The target is a bacterial acetyltransferase.

Target sequence: MNEIKKDKDKFYIGENSANPIAEITFISTDDNKLIVNHTYVSDSLRGQGIAMKLVEKVIEYARAENKKIVPACSYVDKVMTNKDEYKDILE

Starting minibinder sequence: RRRRRRRIERRIQRYKKNGEPITIITITIIDEDEGDTTTTITITIIITENGETTYYIQDADGNEIDADDDIIALIT

All structures and binding outcomes here are computed predictions, with no measured affinities behind them.

## Trial 1

Binder Thr44, in strand 3, changes to His, and Gln58, in strand 4, to Ser. Thr44 grazes target Ala72, while Gln58 hydrogen-bonds to target Ser74. Predicted binding is essentially unchanged, so the starting sequence remains the working design. His44 lies against target Ala72, Cys73 and Ser74, and Ser58 still bonds to Ser74. Binder Glu64 loses its hydrogen bond to target His38, perhaps offsetting the added packing.

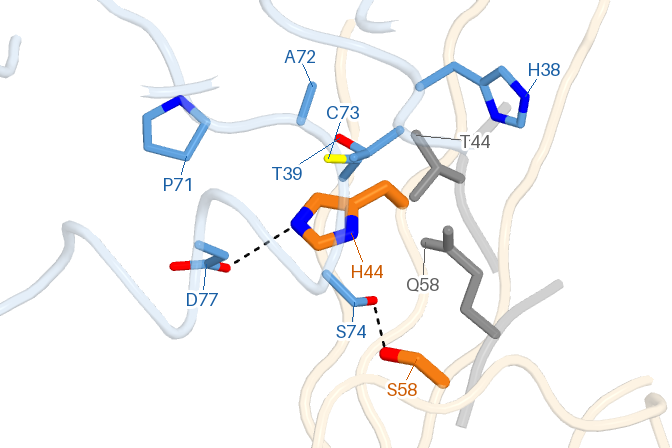
Thr44 to His and Gln58 to Ser near target Ala72, Cys73 and Ser74, with old side chains gray, new ones orange and target residues blue. The close-ups each come from a single predicted structure, whose polar contacts are dashed; the discussion ignores those that don't recur across predictions.

## Trial 2

Gln58, the partner of target Ser74, is mutated to Lys, and Gly62 to Tyr in a binder loop that skims target Ser74 and Tyr75. The pair gives a predicted gain and enters the working design. Lys58 hydrogen-bonds to target His38 and the Thr39 backbone, while Tyr62 rests against Ser74, Tyr75 and Lys78 of a target helix. The longer reach and added ring apparently outweigh losing the binder Asp61 salt bridge to target Lys78 and the Glu64 bond to His38.

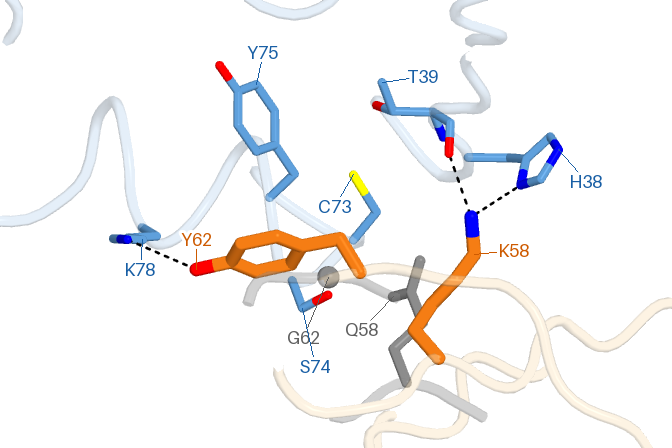
Gln58 to Lys and Gly62 to Tyr with target His38, Thr39, Ser74, Tyr75 and Lys78.

## Trial 3

Tyr56 and Lys58 in strand 4 both become Ser. Tyr56 lies against target Asn37 and His38, and Lys58 bonds to His38 and Thr39. A large predicted loss follows, and both are discarded. Ser56 bonds to the target Asn37 backbone, but Ser58 only brushes Ser74, and binder Tyr62 leaves Ser74 and Lys78. Despite new contacts elsewhere, the serines seem too short to replace the ring and the amine.

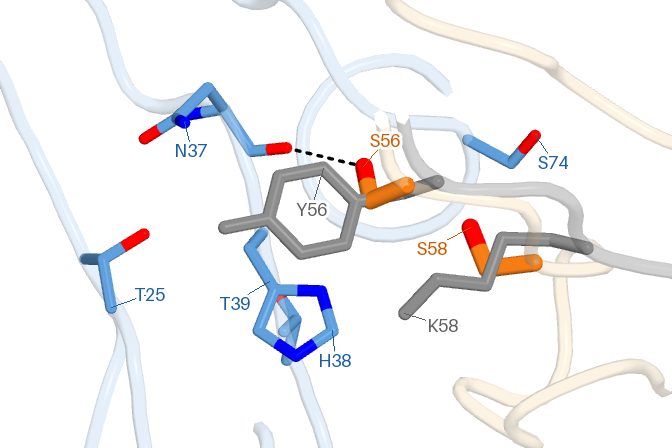
Tyr56 to Ser and Lys58 to Ser beside target Asn37, His38, Thr39 and Ser74.

## Trial 4

Tyr56 to Thr replaces the ring that meets target Asn37 and His38. This is a predicted loss, so Tyr stays. Thr56 makes no lasting target contact, and binder Thr42 and Thr44 lose their packing on target Ser74 and hydrogen bond to Ala72, respectively. The ring probably helps seat the neighboring strand too.

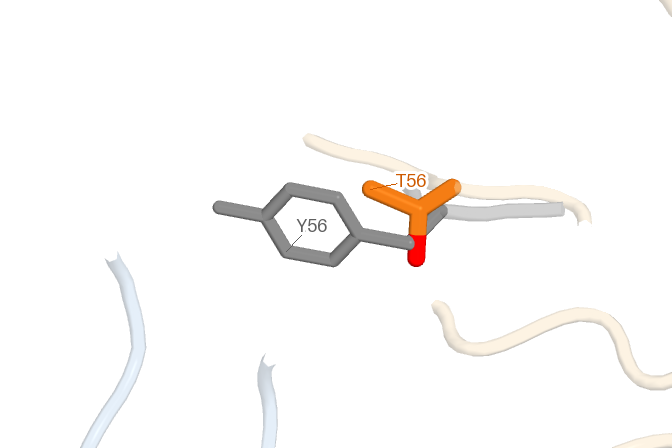
Tyr56 to Thr, with the old binder overlaid on the new pose.

## Trial 5

Asp36, a strand 3 residue with no stable target contact, becomes Gly. The mutation brings a predicted gain and is carried forward. Gly36 also makes no stable contact, so the interface does not explain the result.

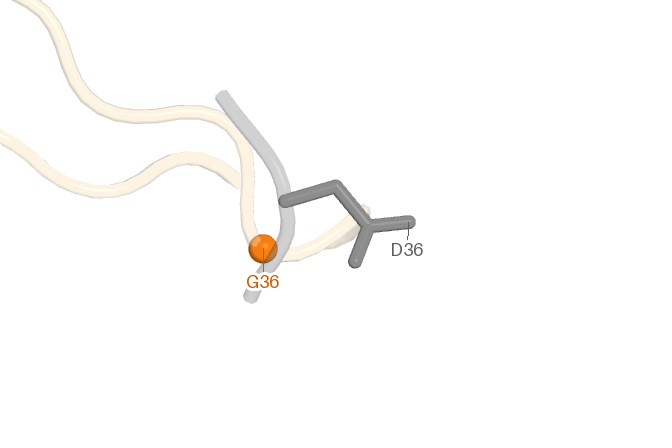
Asp36 to Gly, with no target residue close enough to show.

## Trial 6

Tyr56 to Thr is combined with Lys58 to His, changing the residues that engage target His38 and Thr39. The predicted loss is large, and neither is kept. Thr56 again finds no partner, and His58 lies against target Ser74 instead of making the lysine's hydrogen bonds. The binder Thr44 bond to target Ala72 also disappears. The outcome is worse than in trial 4, suggesting that Lys58 matters too, although the background now includes Gly36.

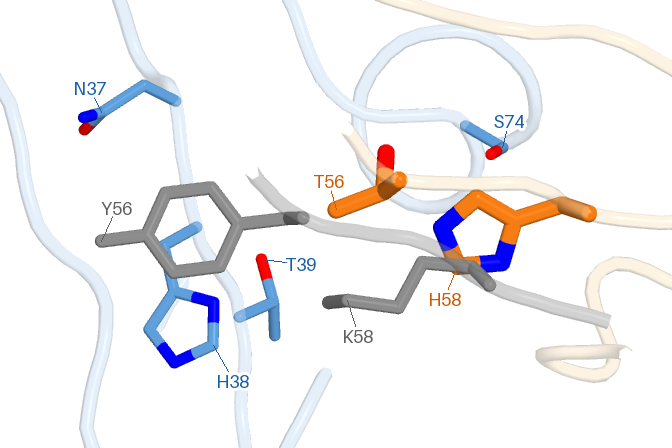
Tyr56 to Thr and Lys58 to His near target Asn37, His38, Thr39 and Ser74.

## Trial 7

Tyr15 to His alters a strand 1 residue that nestles among target Thr29, Lys33, Ile35, Val70 and Glu91 and hydrogen-bonds to Glu91. The working design keeps Tyr, because His causes a large predicted loss. His15 retains only Thr29 and Ile35, and binder Lys17 and Thr44 lose packing on target Ile27 and Ala72. The smaller, more polar ring likely cannot fill this partly hydrophobic site or reach Glu91.

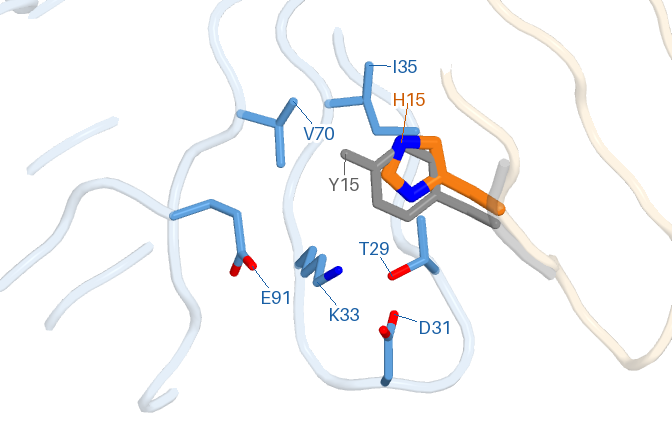
Tyr15 to His among target Thr29, Lys33, Ile35, Val70 and Glu91.

## Trial 8

Binder Gly35, a loop residue with no persistent target contact, becomes Asp. Predicted binding holds level, and Gly is retained. Asp35 also stays clear of the target, which may explain the tolerance. A new hydrogen bond from binder Arg11 to the target Pro71 backbone brings no evident benefit.

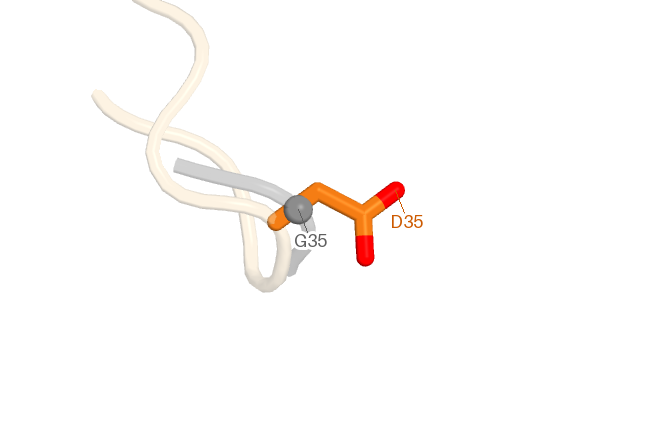
Gly35 to Asp, with no target residue within drawing distance.

## Trial 9

Tyr62 to Gly removes the ring lying on target Ser74, Tyr75 and Lys78. The result is a predicted loss, and Tyr remains. Gly62 only grazes the target, and binder Thr44 loses packing on target Ala72. The Asp61 salt bridge to target Lys78 returns and the binder Asp59 backbone bonds to Ser74, but these seem a poor substitute for the ring. This supports a contribution from Tyr62 in trial 2.

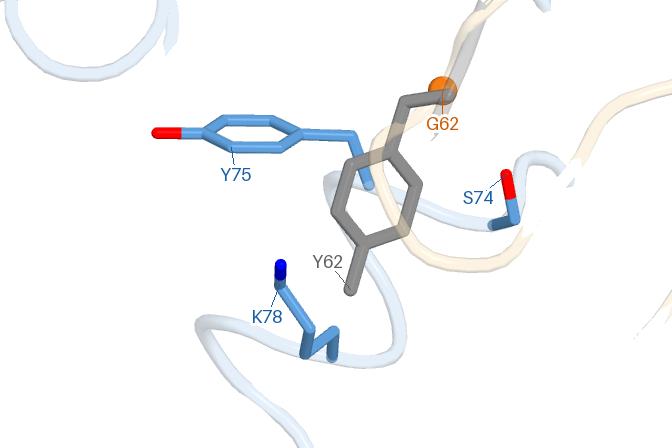
Tyr62 to Gly opposite target Ser74, Tyr75 and Lys78.

## Trial 10

Lys17 in strand 1, which leans on target Ile27 and bonds to the Ser28 backbone, changes to Tyr. There is no appreciable predicted change, and Lys stays. Tyr17 keeps the Ile27 contact without the hydrogen bond. Binder Ile22 and Ile46 also close on target Ile27, possibly compensating.

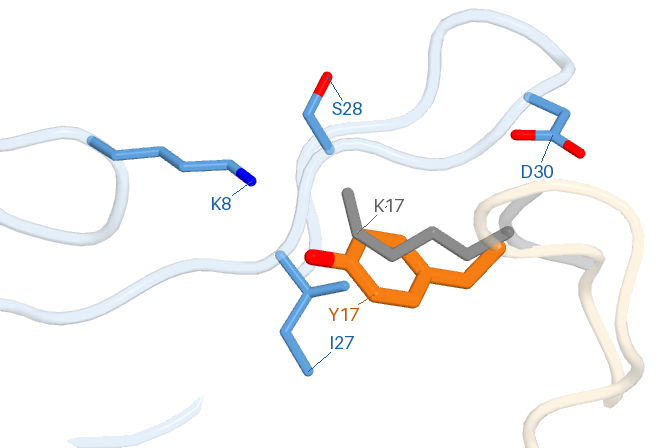
Lys17 to Tyr near target Ile27, Ser28 and Asp30.

## Trial 11

Lys16 to Gln accompanies Tyr62 to Phe. Lys16 touches target Asp30 and shares a backbone hydrogen bond with it, while Tyr62 covers target Ser74, Tyr75 and Lys78. The prediction scarcely moves, so neither is adopted. Both replacements preserve those contacts, suggesting that position 16 works largely through its backbone and position 62 through its ring, with the hydroxyl dispensable.

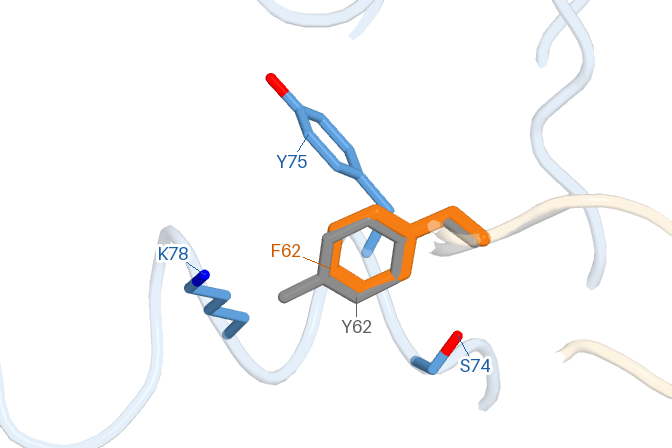
Tyr62 to Phe against target Ser74, Tyr75 and Lys78.

## Trial 12

In strand 2, Ile24 becomes Leu and Thr26 becomes Ile. Ile24 touches target Ile35, whereas Thr26 has no regular partner. Together they yield a predicted gain and join the working design. Leu24 meets target Ile35 and Ala72, and Ile26 also reaches Ala72. Binder Thr44 and Ile46 add packing against target Asn37 and Ile27, respectively. Better coverage of this nonpolar patch is a plausible cause, though neither mutation is tested alone.

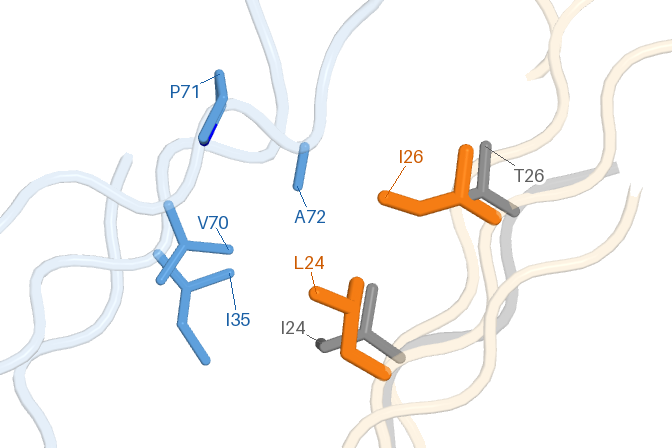
Ile24 to Leu and Thr26 to Ile near target Ile35, Val70 and Ala72.

## Trial 13

Gln13 to Arg, in strand 1, is paired with Ile25 to Thr, in strand 2. Gln13 lightly contacts target Val70 and Glu91, and Ile25 has no stable target contact. A large predicted loss rules the pair out. Arg13 forms a salt bridge with Glu91, while Thr25 stays off the target. Binder Lys17 releases target Ile27 and Ser28, and Thr42 leaves Ser74, as Ile45 and Ile47 come into contact. A polar residue at 25 may disturb the binder's sheet.

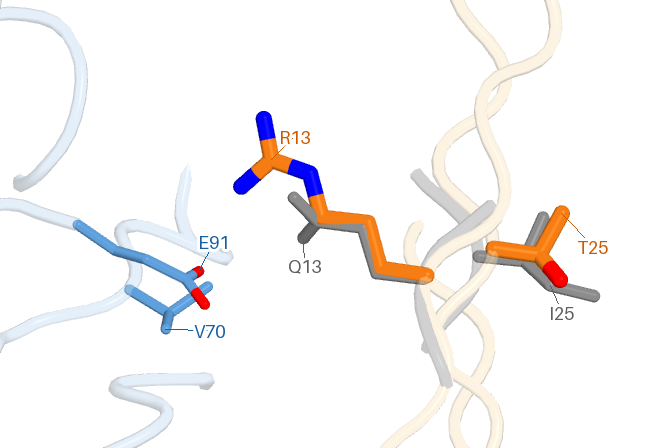
Gln13 to Arg and Ile25 to Thr, with target Val70 and Glu91.

## Trial 14

Gln13, at the fringe of target Val70 and Glu91, again becomes Arg, now with Thr48 to Asp at a strand 3 position lacking steady target contact. The combination produces a predicted loss and is dropped. Neither new residue holds the target, the binder shifts, and its Thr44 leaves target Asn37. Asp is a poor strand former, which could contribute.

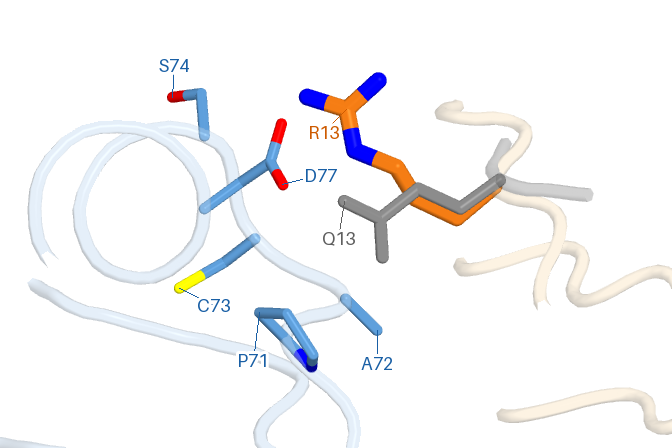
Gln13 to Arg near target Pro71, Ala72, Cys73, Ser74 and Asp77, with the old binder overlaid on the new pose.

## Trial 15

Gln13 to Arg is made alone, beside target Val70 and Glu91. Predicted binding is about the same, and Gln stays. Arg13 forms no lasting contact. The losses in trials 13 and 14 therefore probably arise from Thr25 and Asp48, alone or in combination with Arg13.

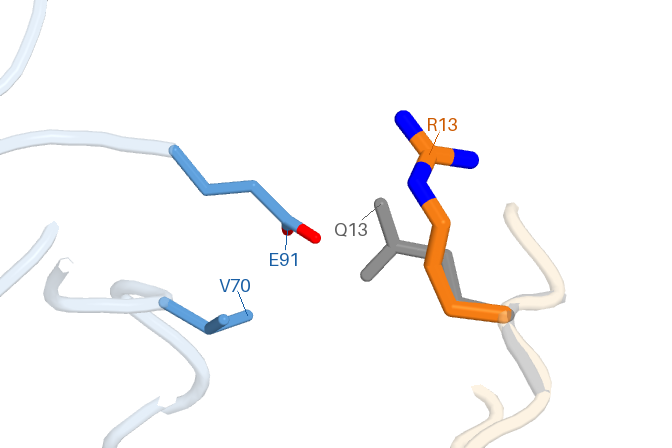
Gln13 to Arg near target Val70 and Glu91.

## Trial 16

Lys58, bonded to target His38 and Thr39, becomes Phe, and loop residue Asn63, which brushes target Arg46, becomes Tyr. The pair is rejected after a large predicted loss. Phe58 settles on target Ala72, Cys73 and Ser74, while Tyr63 finds no partner. The pose shifts, and binder Tyr56 gains contacts with target Asn37, but Thr44 loses Asn37, and Thr42 and Tyr62 lose Ser74. Phe cannot supply the lysine's hydrogen bonds and may crowd its neighbors, though Tyr63 could share responsibility.

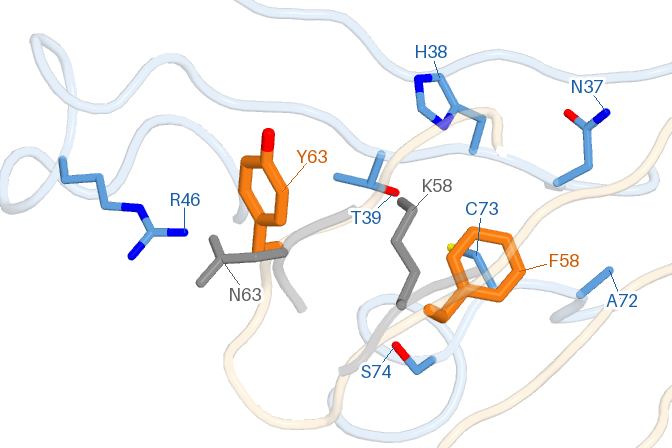
Lys58 to Phe and Asn63 to Tyr with target His38, Thr39, Arg46, Ala72, Cys73 and Ser74.

## Trial 17

Two loop residues change, Asn18 to His and Asn63 to Val. The Asn18 backbone bonds to target Asp30, and Asn63 skims target Arg46. The predicted loss is large, and both asparagines stay. The binder can no longer be placed reliably, so its contacts offer no explanation. Asn accommodates unusual turn geometries, and either replacement might distort its loop.

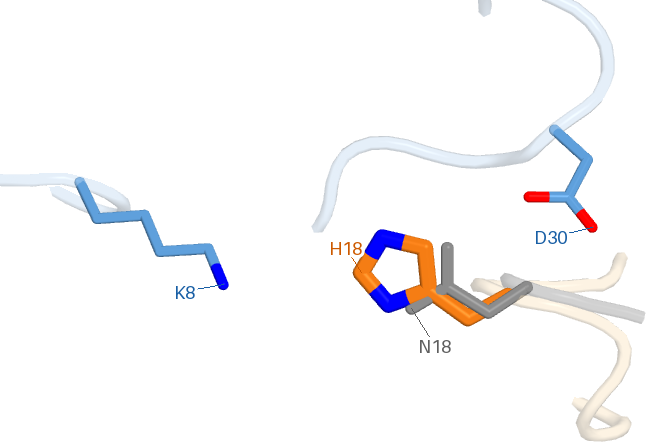
Asn18 to His near target Lys8 and Asp30.

## Trial 18

Leu24, which contacts target Ile35 and Ala72, is mutated to Phe. This gives a large predicted loss, and Leu is retained. Phe24 keeps those contacts and adds target Ile27, but binder Thr44, Ile46 and Tyr62 lose their respective packing against target Asn37, Ile27 and Ser74. The ring is probably too bulky for a space that accepts Ile or Leu.

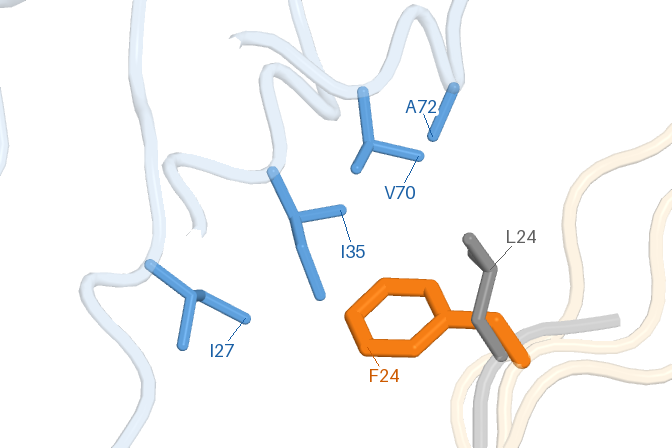
Leu24 to Phe among target Ile27, Ile35, Val70 and Ala72.

## The resulting design

The best design is that of trial 12, carrying Ile24 to Leu, Thr26 to Ile, Asp36 to Gly, Gln58 to Lys and Gly62 to Tyr. It shows a large predicted gain over the start, with a confidently modelled interface.

Final sequence: RRRRRRRIERRIQRYKKNGEPITLIIITIIDEDEGGTTTTITITIIITENGETTYYIKDADYNEIDADDDIIALIT

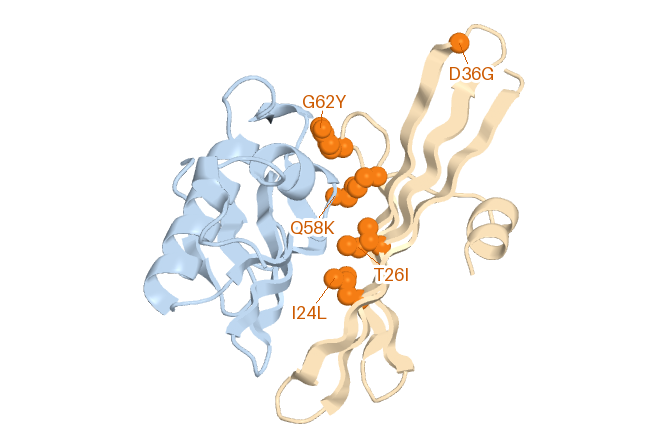
The final complex, with the target pale blue, the binder pale orange and the mutated side chains as orange spheres.

## What the predictions favor

The predictions favor Tyr at binder position 15, filling the site around target Ile35 and Val70 and bonding to Glu91. The backbone of binder residues 16, 18 and 19 holds target Asp30, while position 17 covers Ile27 with either Lys or Tyr. Aliphatic side chains at 24, 26 and 46 suit the nonpolar surface of target Ile27, Ile35 and Ala72, with Thr42 and Thr44 adding contacts at Ser74, Asn37 and Ala72. Target His38 and Thr39 are best served by Tyr56 and the long hydrogen-bond donor Lys58, and the helix bearing Ser74, Tyr75 and Lys78 by an aromatic ring at 62. Gly36 is favored for reasons the contacts leave unexplained.

The predictions disfavor smaller residues at binder positions 15, 56 and 62, and Phe at 24. Replacing Lys58, Ile25, Thr48, Asn18 or Asn63 also looks risky, although that evidence comes only from paired mutations. A new contact is of little predicted value when it displaces those around it.